A nanobody against a Vibrio helicase

A proline in a helix of the target, with a phenylalanine next to it, lay among several side chains of the starting nanobody. The target was a helicase from Vibrio, possibly a single domain of it. All structures and binding outcomes described here were estimated by computation, and none was measured.

Target sequence: MKVEIGIHTSAELLQELKEQRIQLNPFALQLFEDQMIQTKQRGQTLSVLVITPSDLGAPFGATLAELVEHAAQKDLEPCPLAVAPYLLLQDILLTKDEYVTLASLPIAKEETYPRGLYLRKRDDGLWLRGYRCDDDFIFPPSMKFVFIDLKAPQEG

Starting nanobody sequence: EVQLLESGGGEVQPGGSLRLSCAASGFTFSSSSLSWYRQAPGKQREWVSVIYLYGRTMYAESVKGRFTISRDNAKNTLYLQMSSLRAEDTAVYYCVRHSTGTGTSTKPFTDYWGQGTLVTVKP

In silico complex, binder last:
């Protein structure tokens, strides 16, 4: 699956999300306010994959660090935070009443700071949401994560 | 069981003030991130303000300088002091407790919402 990444500051992305009536929770709003969600260089197309802790060899769930480690063995990398708003703006990956977590590295050492983003489709529309968790939190084995897929087939 | 009960809504003239309260129980109040949201008739719910578990506050641009979020940990109560009220502030206001991933929870990221309190700013 492919997502097209533009060139936007945090303020520009936030404005685009608002114009598309995509709602944000306070953890996501904090990340935008702190300018943690932006693209500064050039637009590109990324290949992404949805996978669960169970599919990554963690049938009882895993911490984020363990998931990233397991994913690396399958040539999957964590996503930049900016991938999340572009997935929503392109209406990619979500079915009704579903959510998908963006696999991303922790932004800060402090467990009180948001860890990353997840996407959700609800009856009231699309949401970009931040989340916070302790470093030792165990993500459920069925929780969907989006990774960058380094081995995506080249299409003619 | 998480419970959130809003109060303090009512009718007010433009330029007036109201103080909303949210009485909370069933969780550790002092270590929780809490928000006010509002919903005008026929519109999406919108975030108004947050007080994070570590004490930082943030406000929607439309209410900055007019609304103040605060909490009293001794009373397990969240407040929204509203001033310089405008017609566009008319909405049902909701108290929200934001969930976090701690321990072994099987349902992380669940938010808990109150029933709401109506604020009407008369034209």
């Amino acid at each position: 699956m492919k997502v097209e990444i533009g060139i936007h500051t945090s303020a520009e992305l936030l404005q685009e999300l608002k114009e598309q009536r995509i709602q944000l929770n306070p953890f996501a709003l904090q990340l935008f306010e702190d300018q943690m969600i932006q693209t500064k260089q050039r637009g590109q197309t990324l290949s992404v994959l949805v996978i669960t802790p169970s599919d990554l060899g963690a049938p009882f769930g895993a911490t984020l660090a363990e998931l990233v480690e397991h994913a690396a063995q399958k040539d999957l990398e964590p996503c930049p935070l900016a991938v999340a708003p572009y997935l929503l703006l392109q209406d990619i990956l979500l079915t009704k009443d579903e959510y998908v977590t963006l696999a991303s590295l922790p932004i800060a050492k402090e467990e009180t700071y948001p860890r990353g983003l997840y996407l959700r489709k609800r009856d009231d529309g699309l949401w970009l949401r931040g989340y916070r968790c302790d470093d030792d939190f165990i993500f459920p084995p069925s929780m969907k994560f989006v990774f960058i897929d380094l081995k995506a087939p080249q299409e003619g | 069981e998480v419970q959130l009960l809003e109060s303090g809504g009512g009718e007010v003239q433009p330029g007036g003030s109201l103080r909303l309260s949210c009485a909370a129980s069933g969780f550790t109040f002092s270590s929780s991130s809490l928000s006010w949201y509002r919903q005008a008739p026929g519109k999406q719910r919108e975030w108004v303000s947050v007080i994070y578990l570590y004490g930082r506050t943030m406000y929607a641009e439309s209410v900055k300088g007019r609304f103040t979020i605060s909490r009293d940990n001794a009373k397990n109560t969240l407040y929204l002091q509203m001033s310089s009220l405008r017609a566009e502030d008319t909405a049902v206001y909701y108290c929200v407790r934001h969930s976090t991933g701690t321990g072994t929870s099987t349902k992380p990221f669940t938010d808990y919402w109150g029933q709401g309190t109506l604020v009407t700013v008369k034209p």

Residues are numbered sequentially along each chain, without an antibody numbering scheme. The binder's framework and its three loops, CDR1, CDR2 and CDR3, gathered around target Pro26 and Phe27, while CDR3 also reached the target's stretch from Tyr131 to Met143.

1. For the Arg56 to Tyr variant, predicted binding to the target deteriorated sharply. Arg56, in CDR2, had formed a salt bridge with target Asp34, and the variant could not be placed on the target with confidence. A neutral tyrosine cannot pair with that negative charge, which may explain the loss.

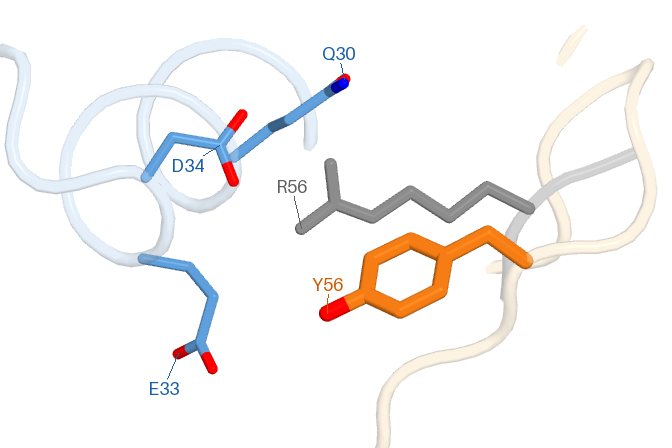
Binder Arg56 to Tyr is shown with the old side chain in gray, the new one in orange, and target Gln30, Glu33 and Asp34 in blue. Dashes in these pictures mark polar contacts in a single prediction; the text goes by what most predictions agree on, which may be fewer bonds.

2. The computed verdict on Thr102 to Val in the binder was much weaker binding. This CDR3 threonine had only grazed target Arg132, Asp134 and Phe137, yet replacing its hydroxyl with a methyl left no dependable model of the complex. Such light contacts did not explain so large an effect.

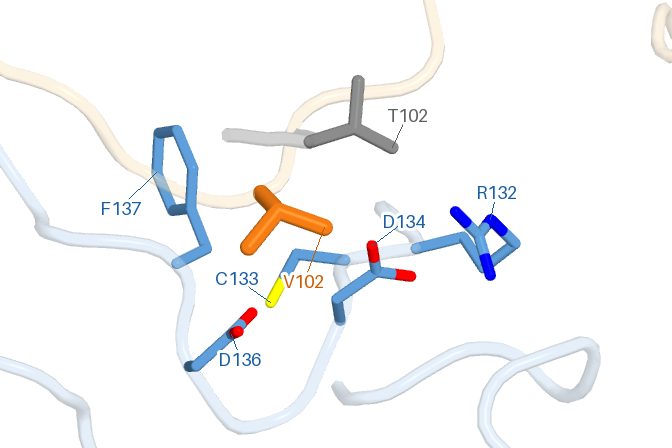
Thr102 to Val is laid onto the earlier pose beside target Arg132, Asp134 and Phe137.

3. With the best design so far as the baseline, Tyr52 to Ala greatly lowered predicted affinity. The CDR2 tyrosine had rested against target Pro26, Phe27 and Gln30 and hydrogen-bonded to the Pro26 backbone. The variant's position was uncertain, but a methyl group was probably too small to cover that helical surface.

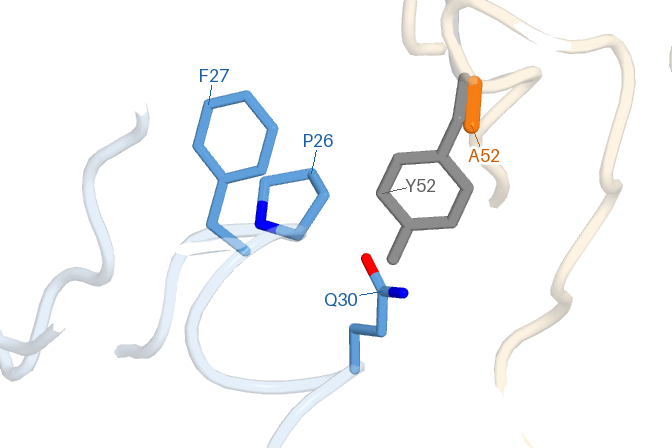
Tyr52 to Ala is overlaid on the earlier pose with target Pro26, Phe27 and Gln30.

4. For the Gly101 to Asp variant, modelled binding fell steeply. Gly101, in CDR3, had made backbone-to-backbone hydrogen bonds with target Arg132 and Asp134. No reliable arrangement emerged for aspartate, whose charge may have been unwelcome near the target's acidic Asp134 and nonpolar Phe137.

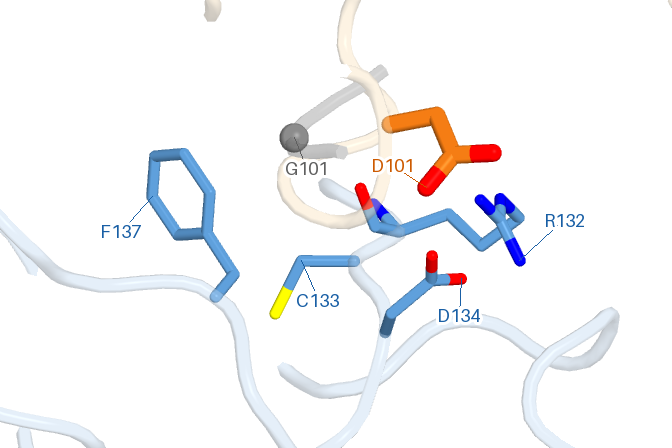
Gly101 to Asp is laid onto the earlier pose near target Arg132, Cys133, Asp134 and Phe137.

5. The verdict on Ser35 to Met in the binder was far worse predicted binding. This small CDR1 residue had just brushed target Pro26, and the variant had no well-defined bound position. Methionine may have been too long for a space beside a proline already surrounded by binder side chains.

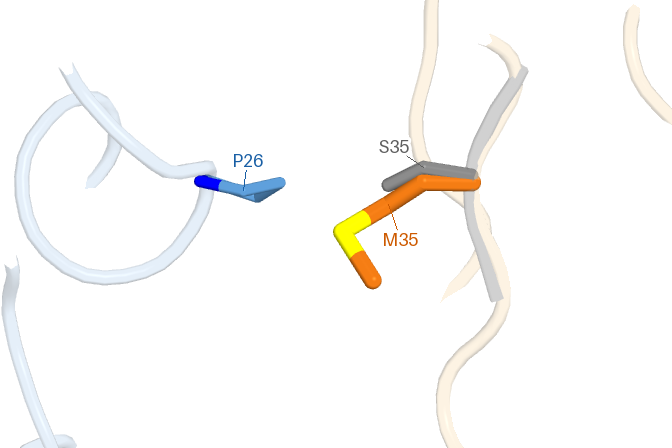
Ser35 to Met is superimposed on the earlier pose next to target Pro26.

6. Relative to the best design so far, Arg56 to Lys lowered computed affinity by a wide margin. Lysine kept the positive charge that had paired with target Asp34, but gave no trustworthy complex. Charge alone was apparently insufficient, and arginine's longer reach and forked, hydrogen-bonding tip may have mattered too.

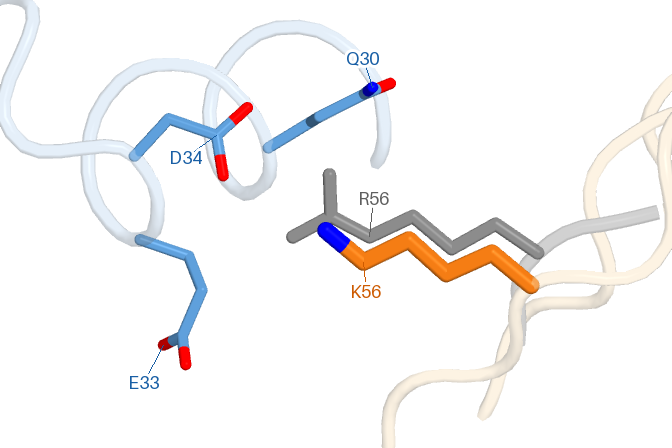
Arg56 to Lys appears with target Gln30, Glu33 and Asp34.

7. For the Arg56 to Phe variant, binding was predicted to deteriorate. The ring could not form arginine's salt bridge with target Asp34, a likely cause, and the variant's placement was unsure. The contacts did not reveal why the penalty was milder than with tyrosine or lysine.

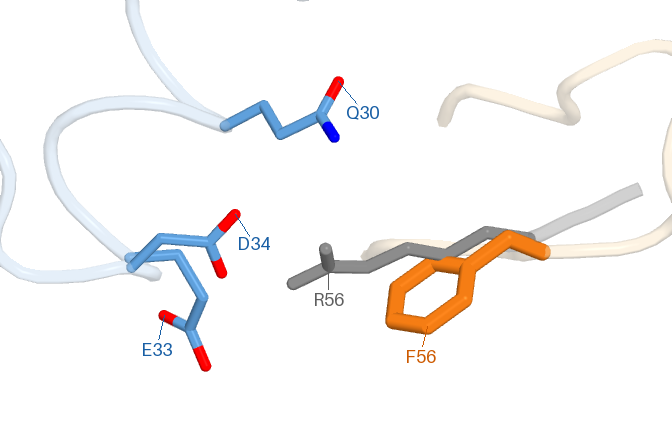
Arg56 to Phe is overlaid on the earlier pose beside target Gln30, Glu33 and Asp34.

8. The computed verdict on Gly101 to Leu in the binder was improved binding. Leucine kept glycine's backbone hydrogen bonds to target Arg132 and Asp134 and added packing against Tyr131, Cys133, Phe137 and Phe139. Covering this largely aromatic patch with a hydrophobic side chain probably supplied the gain. Elsewhere, binder Phe109 gained a backbone hydrogen bond to target Arg120, while binder Pro108 lost contact with target Phe137. The change was carried forward.

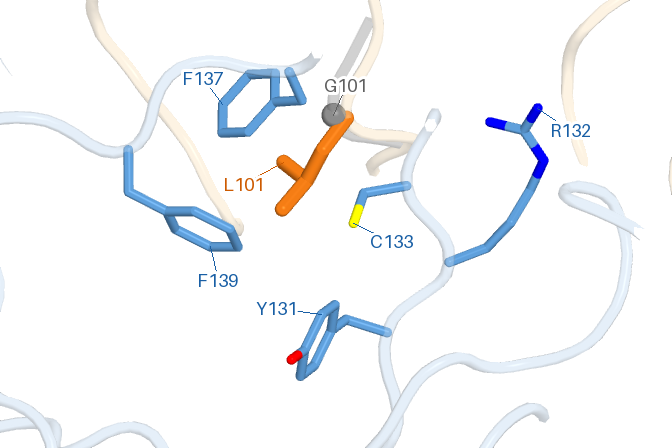
Gly101 to Leu is shown among target Tyr131, Arg132, Cys133, Phe137 and Phe139.

9. Against the best design so far, now carrying Leu101, Arg56 to Asp greatly reduced predicted affinity. The partner of target Asp34 became an acid itself, and no convincing complex resulted. An attraction had presumably been removed, and repulsion from target Glu33 and Asp34 may have added to the cost.

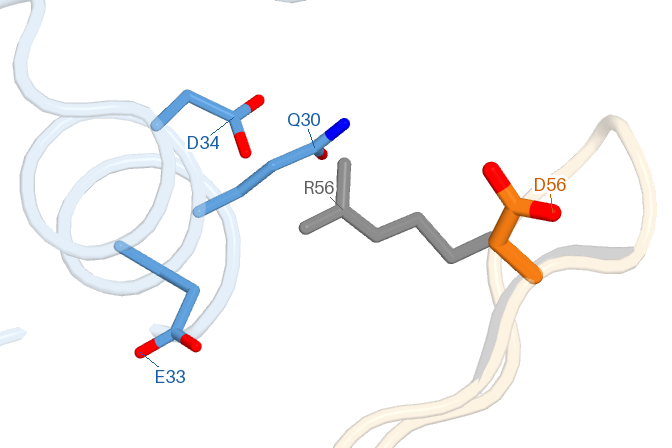
Arg56 to Asp is laid onto the earlier pose with target Gln30, Glu33 and Asp34.

10. For the Leu101 to Pro variant, modelled binding deteriorated severely. Leucine had combined packing on the aromatic patch with backbone bonds to target Arg132 and Asp134, whereas proline's contacts could not be assigned. Proline lacks an amide hydrogen and constrains the chain, so it probably disrupted that backbone pairing in CDR3.

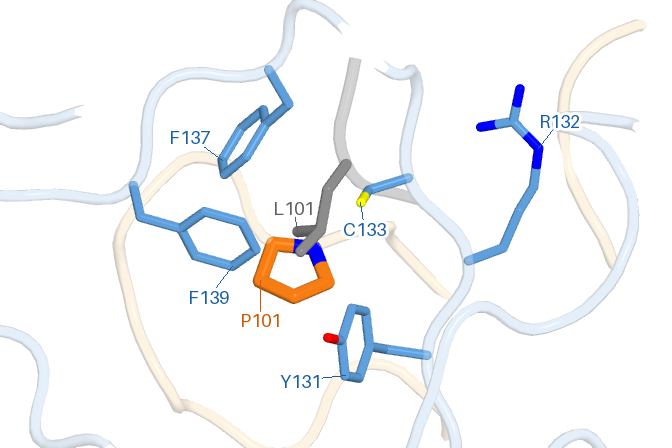
Leu101 to Pro is superimposed on the earlier pose near target Tyr131, Arg132, Cys133, Phe137 and Phe139.

11. The verdict on Ser33 to Tyr in the binder was much poorer predicted binding. The CDR1 serine had sat against target Phe27, and with tyrosine the binder found no clear seat. A position that already reached the target with so short a side chain probably had no room for a ring.

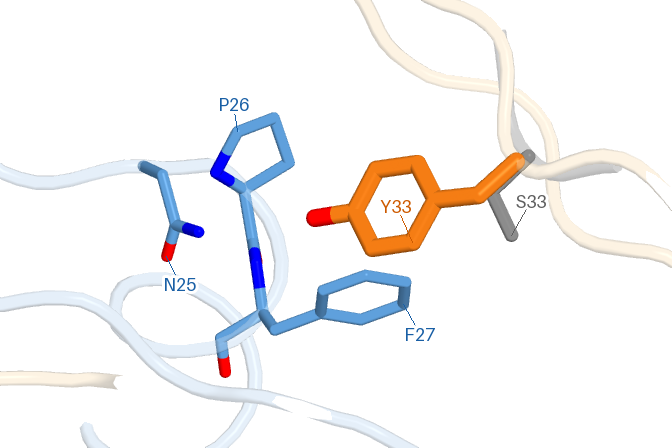
Ser33 to Tyr is overlaid on the earlier pose beside target Asn25, Pro26 and Phe27.

12. With the best design so far as the baseline, Tyr52 to Asn sharply lowered expected affinity. Tyrosine's packing on target Pro26, Phe27 and Gln30 gave way to an uncertain interface. Asparagine can donate hydrogen bonds but, like alanine, has no broad ring, suggesting that the ring was what this surface needed.

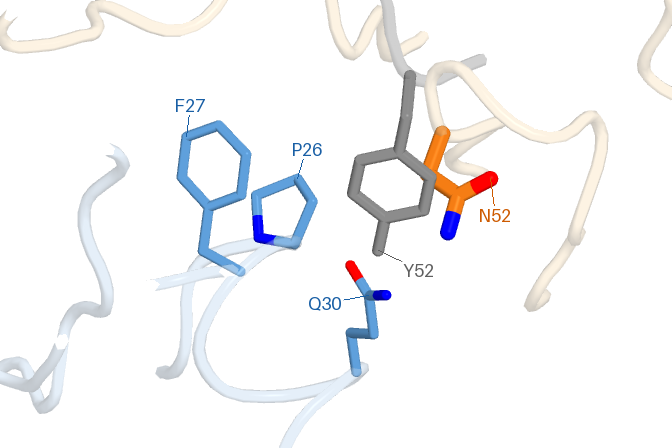
Tyr52 to Asn appears with target Pro26, Phe27 and Gln30.

13. For the Met58 to Ser variant, predicted binding remained about the same. The CDR2 methionine had lain across target Leu29, Gln30 and Glu33, whereas serine hydrogen-bonded to Glu33. Binder Arg56 gained a salt bridge with Glu33, and binder Arg45 lost one with target Asp124. These gains and losses may have cancelled, and Met58 was retained.

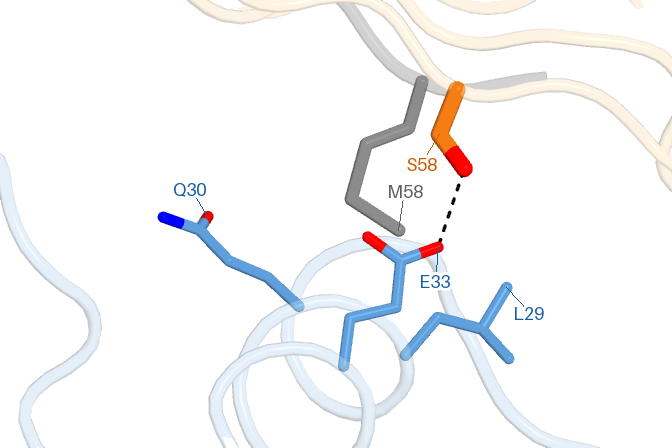
Met58 to Ser is shown beside target Leu29, Gln30 and Glu33.

14. The computed verdict on Tyr52 to Phe in the binder was stronger binding. The ring still met target Pro26, Phe27 and Gln30, although the hydrogen bond to the Pro26 backbone was gone. Binder Arg56 gained a salt bridge with target Glu33, and binder Gly103 a backbone hydrogen bond with target Ile138. Binder Arg45 lost both its bridge to target Asp124 and its closeness to the like-charged Arg122, and binder Thr100 no longer leaned on target Arg132. The hydroxyl seemed dispensable, though the benefit may have come from these wider adjustments. Phe52 was carried forward with Leu101.

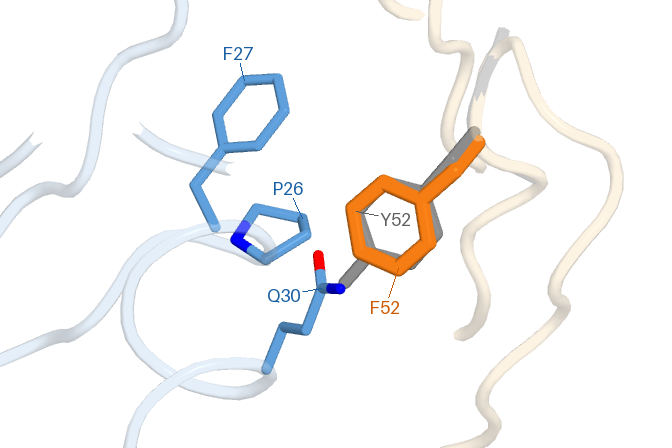
Tyr52 to Phe is drawn with target Pro26, Phe27 and Gln30.

15. Compared with the best design so far, His98 to Leu greatly lowered modelled affinity. This CDR3 histidine had pressed against target Pro26 and Phe27, and the variant could not be positioned reliably. A flat, polar ring may have fitted there in a way that a branched aliphatic group could not.

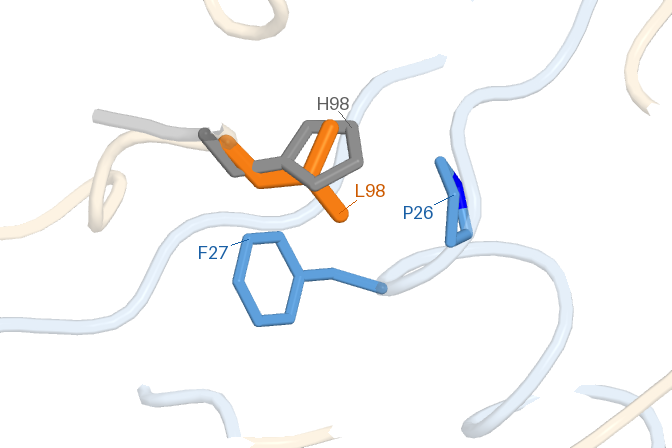
His98 to Leu is laid onto the earlier pose next to target Pro26 and Phe27.

16. For the Tyr54 to Asn variant, binding was predicted to improve. The CDR2 tyrosine had touched target Thr112 and hydrogen-bonded to Gln30, and asparagine kept only the Thr112 contact. A smaller side chain may have been easier to accommodate, but the contacts alone did not account for the gain. Asn54 joined the retained changes.

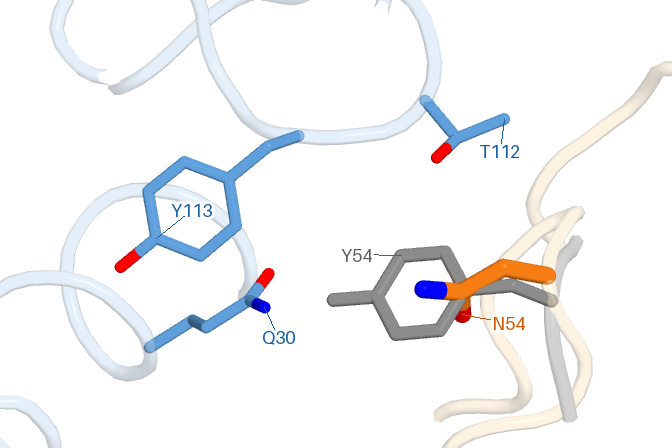
Tyr54 to Asn appears near target Gln30, Thr112 and Tyr113.

17. The verdict on Phe52 to Arg in the binder was far weaker predicted binding. Phenylalanine had covered target Pro26, Phe27 and Gln30, while arginine yielded no credible bound structure. A flexible, charged chain was probably a poor substitute against the proline and phenylalanine rings, consistent with a preference for an aromatic residue here.

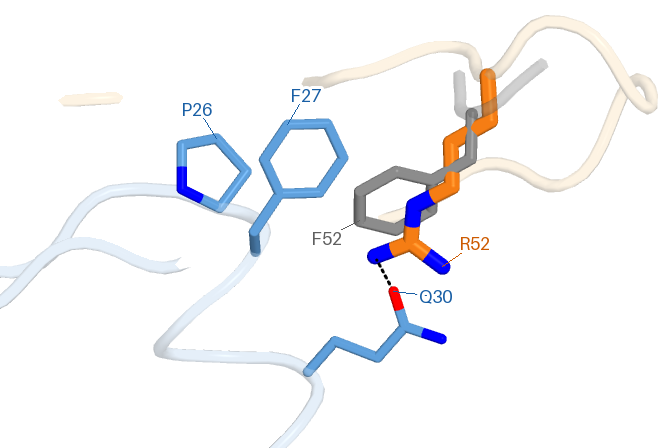
Phe52 to Arg is shown with target Pro26, Phe27 and Gln30.

18. With the best design so far as the baseline, Met58 to Lys steeply lowered computed affinity. Methionine had contacted target Leu29, Gln30 and Glu33, and lysine left the interface unresolved despite that nearby glutamate. Since serine had been tolerated, lost packing alone seemed an unlikely cause. A positive charge beside target Leu29 and binder Arg56 may have been the difficulty.

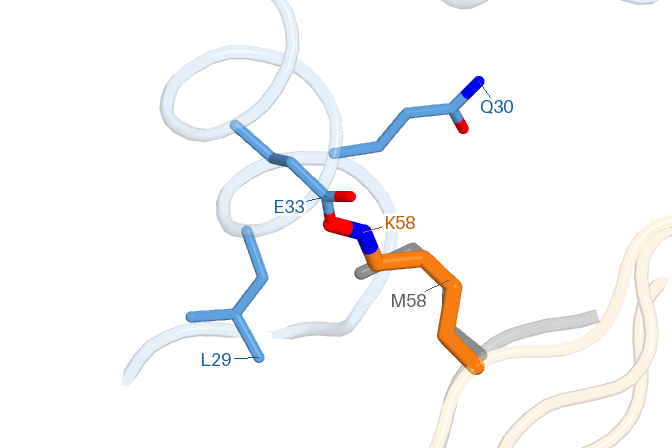
Met58 to Lys is drawn beside target Leu29, Gln30 and Glu33.

The best design overall combined Tyr52 to Phe, Tyr54 to Asn and Gly101 to Leu. Its predicted binding was far better than that of the starting nanobody, and its interface was modelled with confidence.

Final nanobody sequence: EVQLLESGGGEVQPGGSLRLSCAASGFTFSSSSLSWYRQAPGKQREWVSVIFLNGRTMYAESVKGRFTISRDNAKNTLYLQMSSLRAEDTAVYYCVRHSTLTGTSTKPFTDYWGQGTLVTVKP

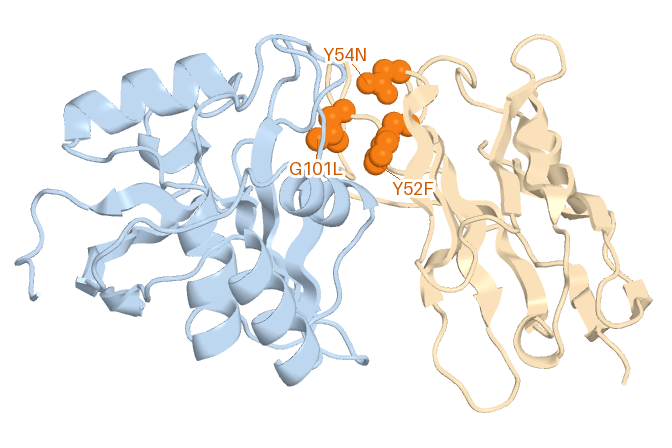
The whole final complex is shown with the target in pale blue, the binder in pale orange, and the changed side chains Phe52, Asn54 and Leu101 as orange spheres.

The predictions favored a binder that fitted closely around target Pro26 and Phe27, with an aromatic ring at binder position 52, preferably phenylalanine, histidine at 98 and small residues at 33 and 35. Binder Trp47 and Val50 also contacted the proline but were not varied. Arginine was preferred at 56, opposite target Asp34, asparagine did better than tyrosine at 54, and position 58 accepted either methionine or serine.

Along the target's stretch from Tyr131 to Met143, the predictions favored backbone pairing with CDR3, a hydrophobic leucine at binder position 101 and threonine at 102, with the unvaried Pro108 and Phe109 adding further packing. They disfavored losing the ring at 52, every tested replacement of Arg56, added bulk at 33 or 35, lysine at 58, leucine at 98, aspartate or proline at 101, and valine at 102.